# An antibody Fv against an Rrf2 family transcriptional regulator

Target, an Rrf2 family regulator from Bacteroidota: MKFNTKTRYGIRVMIEVALNGGPEGIYQKDIAENLDLSVKYLDQIIASLKAAGLIANVRGRKSGYVLGRDPSQITIYDIHRAFEPGIYVVDCLSKNYECEKASRCTARDFWDILNQKVVDHFKSITVEALVADVRKRNEEKA

Starting Fv, numbered sequentially along each chain: VH: QVQLVQSGAEVKKPGASVKVSCKASGYDFSISYIHWVRQAPGQGLEWIGKILVYADLTHFNQKFEDRATLTVDRSTSTVYMELSSLRSEDTAVYYCAKLGYPESDYWGQGTTVTVSS VL: DIQMTQSPSSLSASVGDRVTITCRTSGNIKYNLAWYQQKPGKAPKLLIYNADFLADAVPSRFSGSGSGTDYTLTISSLQPEDFATYYCQHYLSLSSTFGGGTKVEIK

The two are predicted to dock like this:
């Protein structure tokens, strides 16, 4: 199982917005440059993050971006949930999946427990913690 | 550890202004949001507004937009809430808060503002 | 502006009962919702954030659920220490509002 590339870059975008903003926020062009992403691809990621309330324009259209709420209120699970309805380690755990073998699937309880552990891990990691870790590493190098 | 320490109680007359301070410590103030919330005696919680410290950007409950001001002094890690044109209905405990997870949200100790003639 | 309606405004229940409190919004808040507990003379205490995240050190009898415009706080088995007033709060897009509160009284 691979996680969505948008989730992976969504995490990097959130860190970038948290670290590199100012009175005007951070502009999309600067995020794209810093992350080495095409503007078109970044636009899709930003649209989803904004719709989920995780980032917002400082003043309106074409202004820079800021976090939509305190970085301690933004977890990796929230970022993932901006792109996917949830985390499902196997397809038969999702509400939108119709398993033709549902009546014969005897391992479902095992997959439910594993899935809960993955979800709990994603919920335990905040943008505030990630930013603090980045800053600590930068201070140690200096 | 995160700590929010507010200024002391205030007694004001109708029509005056009040300015409450909230000094923050124990976390990265530069990327912080600080909320202001009040609670009148026997009443519910009322969100006043918040300030994005790194952008110096404020957002308010519509009820308070014309009377409330939030400012920050980054050199002292202190946020200020000013409420003007006070009325008796503004008598409340005023809190600053860093609303967050995973451990808990953090609230200042509260500042009682009493508006009486 | 997103309006919030919290219900009920008060309730009475016995120890061991399942208690359900709802918060409805005028627009989709996309999981940007928290639940707080407040006891008299105390600052509010966070219970649930981002709709269904249990805050640290909060008993597992508390849970949050919902999406879109409908959100629920559930106490699966009410305990004597759960006497309090409960508030929801939305925080979509730099804006915020508290619900009106629900006072929980034990019979």

Every structure and binding outcome here is computed, and none has been measured.

## Heavy CDR3 and the surrounding loops

In round 1, heavy L99Y with light Y49F is a predicted gain for binding and becomes the current lead. In heavy CDR3, Leu99 only grazes the target, whereas Tyr99 packs against target Gln73 and hydrogen-bonds through its backbone to Ser72. Light framework position 49 gives up a faint contact with target Lys123. The closer CDR3 fit may help, but the two changes are not separated.

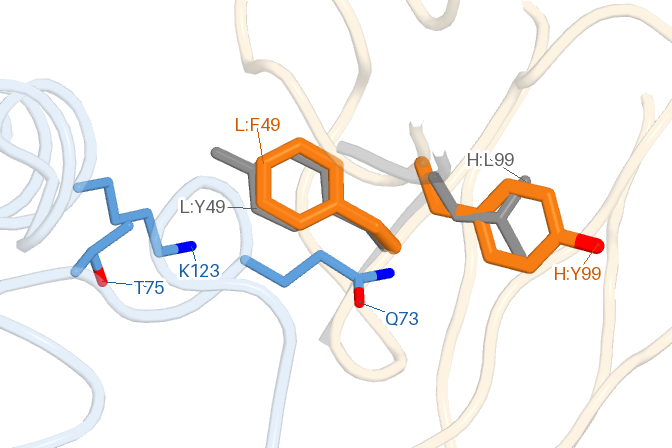
Heavy L99Y and light Y49F with target Gln73, Thr75 and Lys123, showing old side chains in gray, new ones in orange and target residues in blue. The close-ups each come from a single predicted structure, whose polar contacts are dashed; the description keeps to bonds found in a majority of the models.

Round 2 combines heavy L57G with light Y91H, and the variant is predicted to bind far worse. In the lead, heavy CDR2 Leu57 rests against target Pro23 and Val58, and light CDR3 Tyr91 against target Arg69. The variant has no reliable placement, perhaps because both changes remove packing surface.

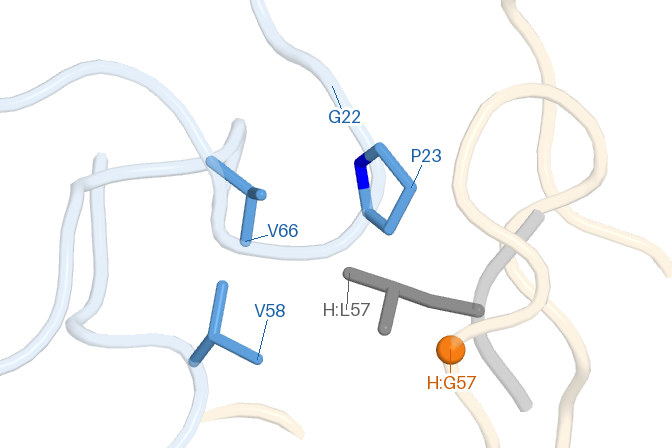
Heavy L57G with target Gly22, Pro23, Val58 and Val66.

With heavy A55I, Y101H and P102N and light F53R in round 3, the modelled grip is much looser. No dependable complex emerges. The lead uses heavy Ala55 against target Gly22, heavy Pro102 against target Thr126, and light Phe53 against target Tyr77 and Lys123, while heavy Tyr101 contributes little contact. Arginine near that lysine could be repelled, although any of the changes may be responsible.

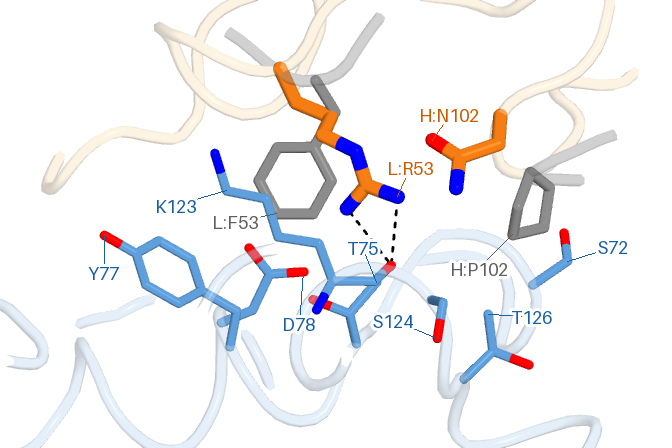
Light F53R and heavy P102N with target Tyr77, Lys123, Thr126 and nearby residues.

Round 4 introduces heavy D28E, K98N and G100L and light N50G. Of the lead and this variant, the better predicted binder is the lead. Heavy positions 28 and 98 lose their salt bridges to target Arg135 and Glu128. Glycine also cannot reproduce the side-chain hydrogen bonds that light CDR2 Asn50 makes to target Arg69, Asp78 and the Gln73 backbone. The antibody docks differently, with heavy Leu100 against target Phe110 and the light Gly50 backbone bonded to target Arg104.

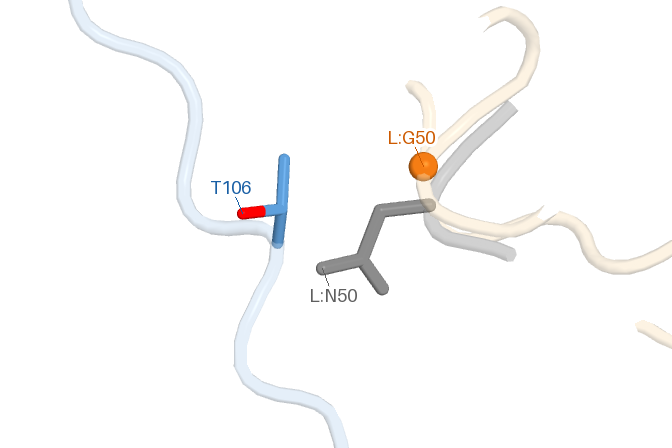
Light N50G near target Thr106, with the old binder overlaid on the new pose.

In round 5, heavy L57F and Y99R with light N50T and Y91W presumably make the binder far inferior to the lead. Its position on the target becomes uncertain. Threonine may be too short for the light Asn50 network, and the other changes all alter residues that pack against the target, so no single cause stands out.

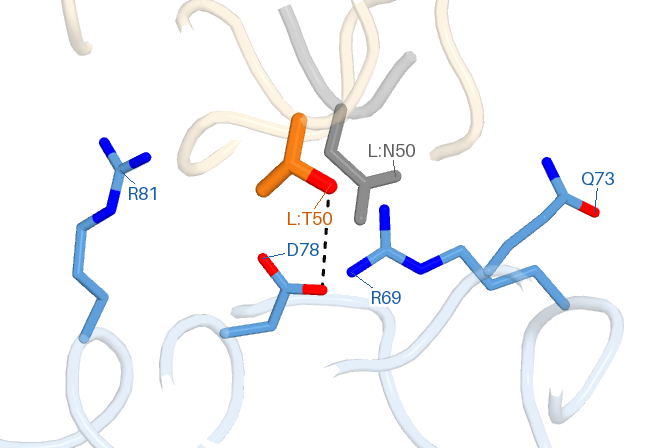
Light N50T with target Arg69, Gln73, Asp78 and Arg81.

## Heavy CDR1, CDR2 and their neighbors

In round 6, heavy Y33W with Y54Q is predicted to be binding-neutral, and the lead stays. In heavy CDR1, Trp33 covers less of the target's Leu67–Pro71 loop than tyrosine does but keeps hydrogen bonds to Arg69 and Asp70. Heavy Gln54 trades packing on target Ala18 and Gly21, and a bond to Leu67, for a bond to the Gly21 backbone. A restored salt bridge from heavy Lys98 to target Asp70 may offset the losses.

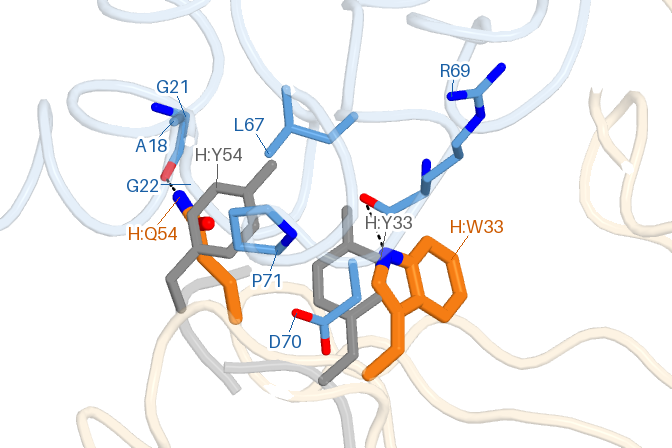
Heavy Y33W and Y54Q with target Ala18, Gly21, Leu67, Arg69 and Asp70.

Round 7 pairs heavy L57W with light F53T, and this variant is predicted to bind better, becoming the current lead. Heavy Trp57 leaves target Pro23, spreads across Ala56, Asn57, Val58 and Val66, and hydrogen-bonds to the Val58 backbone. Its broad ring and polar NH plausibly suit nonpolar side chains lying beside exposed backbone. Light Thr53 keeps contact with target Lys123 but not Tyr77. Neither change is tested alone.

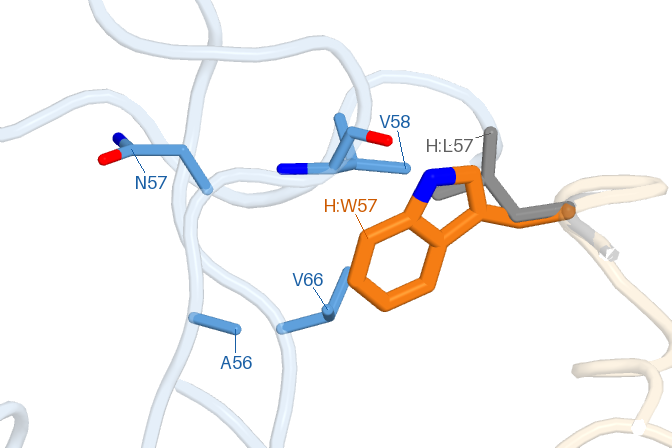
Heavy L57W with target Ala56, Asn57, Val58 and Val66, with the old binder overlaid on the new pose.

## Heavy CDR3 and the Lys123 region of the target

With heavy K50L, Y99N and P102R and light A55L in round 8, the modelled grip is tighter, and all four changes carry forward into the current lead. Heavy Asn99 packs against target Gln73 as tyrosine did. Heavy positions 50 and 102 shed marginal contacts, and light position 55 still has no steady one. The new bonds come from unchanged neighbors: the heavy Gly100 backbone reaches target Gln73, and heavy Tyr101 reaches the target Lys123 backbone. This suggests that CDR3 settles into a better position.

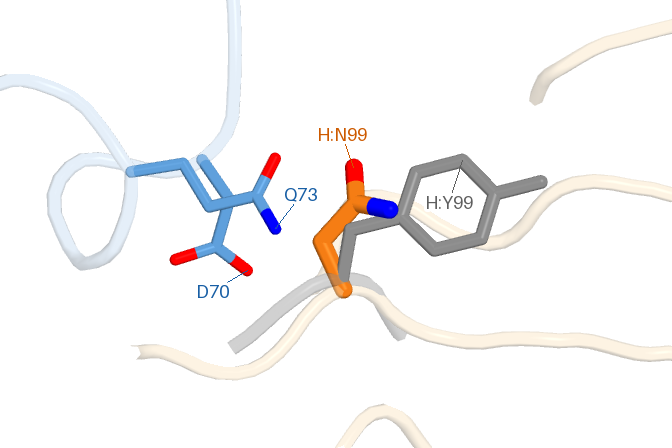
Heavy Y99N with target Asp70 and Gln73.

Round 9 tests heavy Y101H with light L94V. Between the lead and this variant, neither is predicted to bind better, so the lead stays. Heavy His101, another ring able to donate a hydrogen bond, preserves tyrosine's bond to the target Lys123 backbone and its packing on Ser124 and Thr126. The shorter Val94 in light CDR3 loses target Ala56 but keeps Gly68.

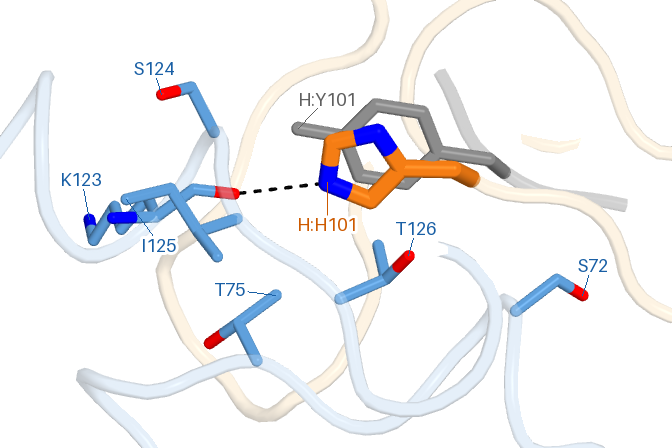
Heavy Y101H with target Lys123, Ser124, Thr126 and nearby residues.

In round 10, heavy Y101I with light D52E presumably makes the binder inferior to the lead. Isoleucine has no side-chain donor for the target Lys123 backbone and retains only the Thr126 contact. In light CDR2, Glu52 keeps aspartate's salt bridges to target Arg81 and Lys123 but loses its backbone hydrogen bond to Lys123. Losing both bonds to this target residue is a plausible cost.

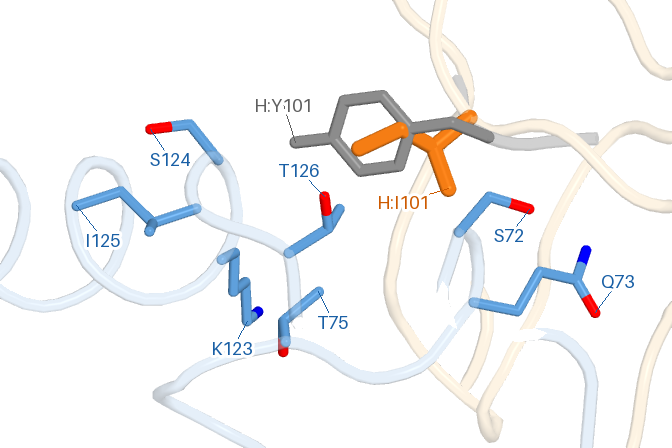
Heavy Y101I with target Lys123, Ser124, Thr126 and nearby residues.

## The rim of the interface

In round 11, heavy D56M with W57Y is binding-neutral in the prediction and is not carried forward. Heavy Tyr57 still packs against target Val58 but lacks tryptophan's bond to its backbone. Heavy position 56, previously just brushing target Arg59, now bonds to it through its own backbone, which may compensate.

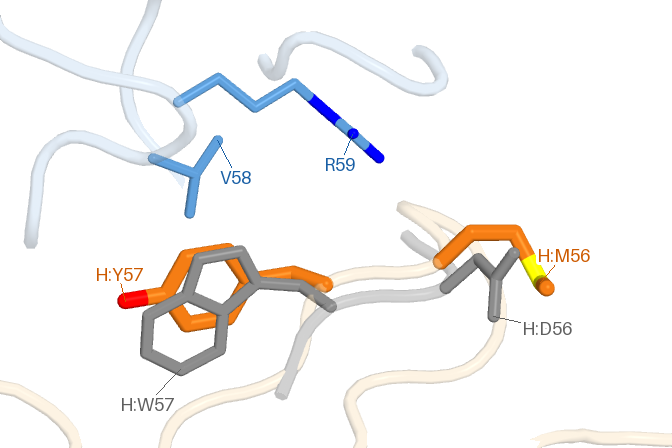
Heavy W57Y and D56M with target Val58 and Arg59.

Round 12 combines heavy K98S with light Y31W, and the variant is predicted to bind worse. In light CDR1, Trp31 lies against target Arg81 just as tyrosine does. Heavy Ser98, short and uncharged, loses the salt bridge to target Asp70, and heavy Tyr101 lets go of target Lys123 and Thr126. Together with round 4, this suggests that heavy Lys98 helps hold CDR3 in place.

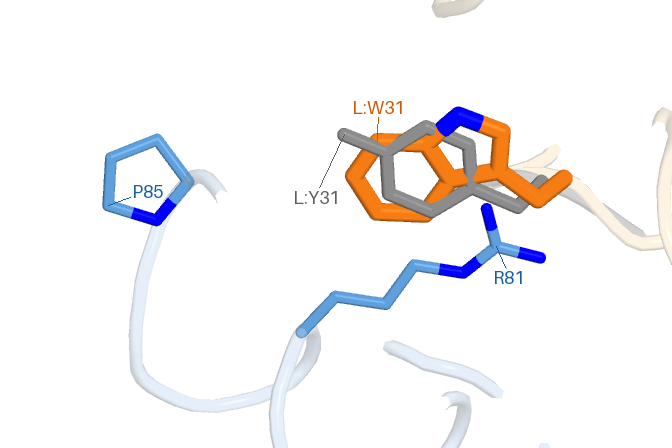
Light Y31W with target Arg81 and Pro85.

With light T53P and L92F in round 13, the modelled grip is looser than the lead's. In light CDR3, Phe92 packs against target Ala51, Ala52 and Gly53, which leucine only skims. However, light Pro53 loses a faint contact with target Lys123, and neighboring light Asp52 loses its backbone bond to that residue. Proline's constrained backbone may distort CDR2 enough to outweigh the added packing.

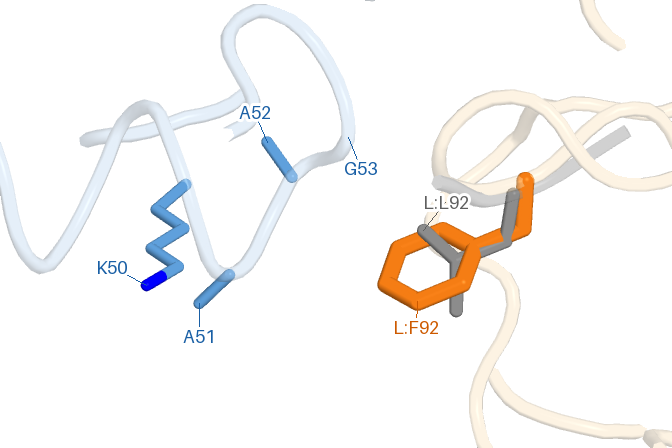
Light L92F with target Lys50, Ala51, Ala52 and Gly53.

Round 14 brings heavy Y54L and W57Y with light D52Y and L94T. Of the two designs, the lead is by far the better predicted binder. Uncharged light Tyr52 forfeits the salt bridges to target Arg81 and Lys123, and the pose shifts. Heavy Leu54 moves from target Gly22 and Val66 to Leu19, and heavy Tyr57 lacks the bond to target Val58. Light Thr94 exchanges contact with target Ala56 for a backbone bond to Gly68. The lost charge pairing is a likely contributor, though it is not isolated.

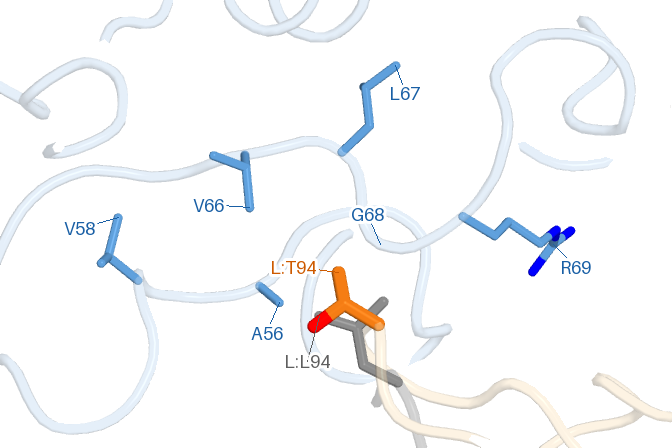
Light L94T with target Ala56, Gly68 and nearby residues.

## Contacts around target Gln73 and Lys123

In round 15, heavy Y33W with N99L presumably leaves the binder inferior to the lead. Heavy Trp33 covers target Leu67 through Pro71 but lacks tyrosine's bond to the Leu67 backbone. Heavy Leu99 scarcely reaches target Gln73, and heavy Tyr101 loses its bond to target Lys123. Since Y33W appears in a neutral pair in round 6, suspicion leans toward N99L, although the lead has changed since then.

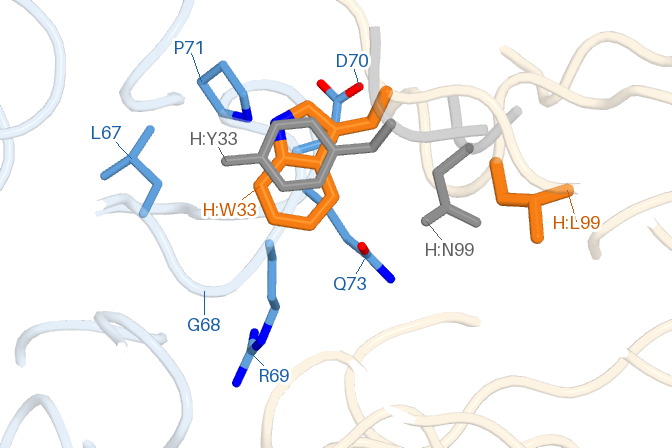
Heavy Y33W and N99L with target Leu67 through Pro71 and Gln73.

In round 16, light F49Y with T53K is a large predicted loss for binding. Either ring at light position 49 packs against target Gln73. Light Lys53 finds no stable partner, and light Asp52 again loses its backbone bond to target Lys123. As in round 3, a positive charge near that lysine may be unfavorable, but the modest contact differences do not account for so large a drop.

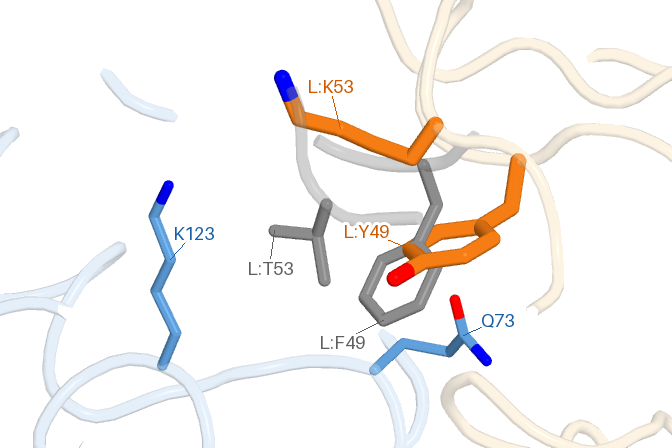
Light F49Y and T53K with target Gln73 and Lys123.

Round 17 pairs heavy Y101W with light L94V, and the variant is predicted to bind far worse. Light Val94 stays against target Gly68 and adds a backbone bond to it. Heavy Trp101 keeps the packing on target Ser124 and Thr126 but misses the Lys123 backbone. Round 9 carries the same L94V with histidine at heavy position 101 and is neutral, which points to tryptophan. Its larger ring probably misplaces the hydrogen-bond donor.

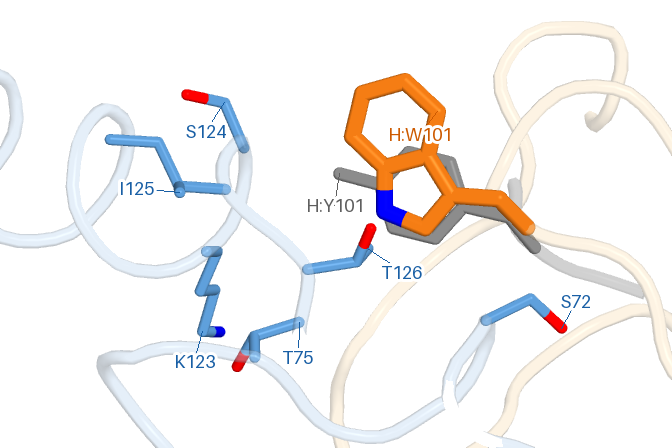
Heavy Y101W with target Lys123, Ser124, Thr126 and nearby residues.

## The interface as a whole

The best design is the round 8 lead, which has a confidently modelled interface and is predicted to bind far better than the start. It carries heavy K50L, L57W, L99N and P102R and light Y49F, F53T and A55L.

Final Fv: VH: QVQLVQSGAEVKKPGASVKVSCKASGYDFSISYIHWVRQAPGQGLEWIGLILVYADWTHFNQKFEDRATLTVDRSTSTVYMELSSLRSEDTAVYYCAKNGYRESDYWGQGTTVTVSS VL: DIQMTQSPSSLSASVGDRVTITCRTSGNIKYNLAWYQQKPGKAPKLLIFNADTLLDAVPSRFSGSGSGTDYTLTISSLQPEDFATYYCQHYLSLSSTFGGGTKVEIK

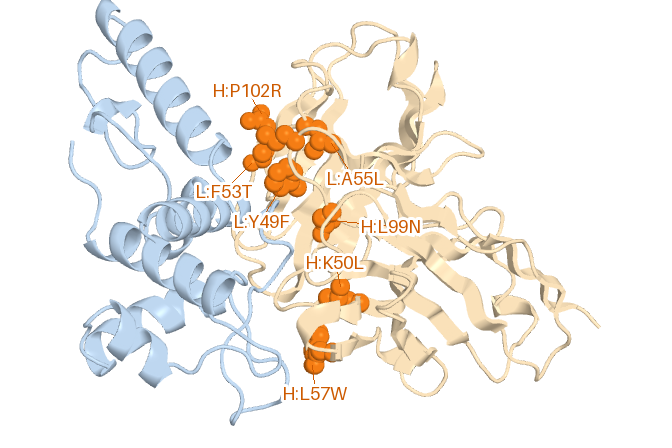
The final complex, with the target in pale blue, the binder in pale orange and side chains that differ from the start as orange spheres.

The predictions favor a polar core of paired charges and well-placed hydrogen bonds. Light Asn50 links target Arg69, Gln73, Asp78 and Arg81, light Asp52 pairs with target Arg81 and Lys123, and heavy Lys98 pairs with target Asp70. Heavy position 101 appears to need a tyrosine or histidine ring that reaches the target Lys123 backbone, with heavy Asn99 and Gly100 holding the loop against target Gln73.

Around this core, the models favor aromatic packing: tryptophan or tyrosine at heavy position 57 against target Val58, heavy Tyr33 along the target's Leu67–Asp70 loop, and light Tyr91 against target Arg69. Heavy position 54 and light position 94 tolerate some variation.

The predictions argue against tryptophan or isoleucine at heavy position 101, a positive charge or proline at light position 53, and replacing light Asn50, Asp52 or Tyr91 or heavy Lys98, although most of that evidence comes from combined changes. Added bulk is not favored when it comes at the cost of the target's hydrogen bonds and salt bridges.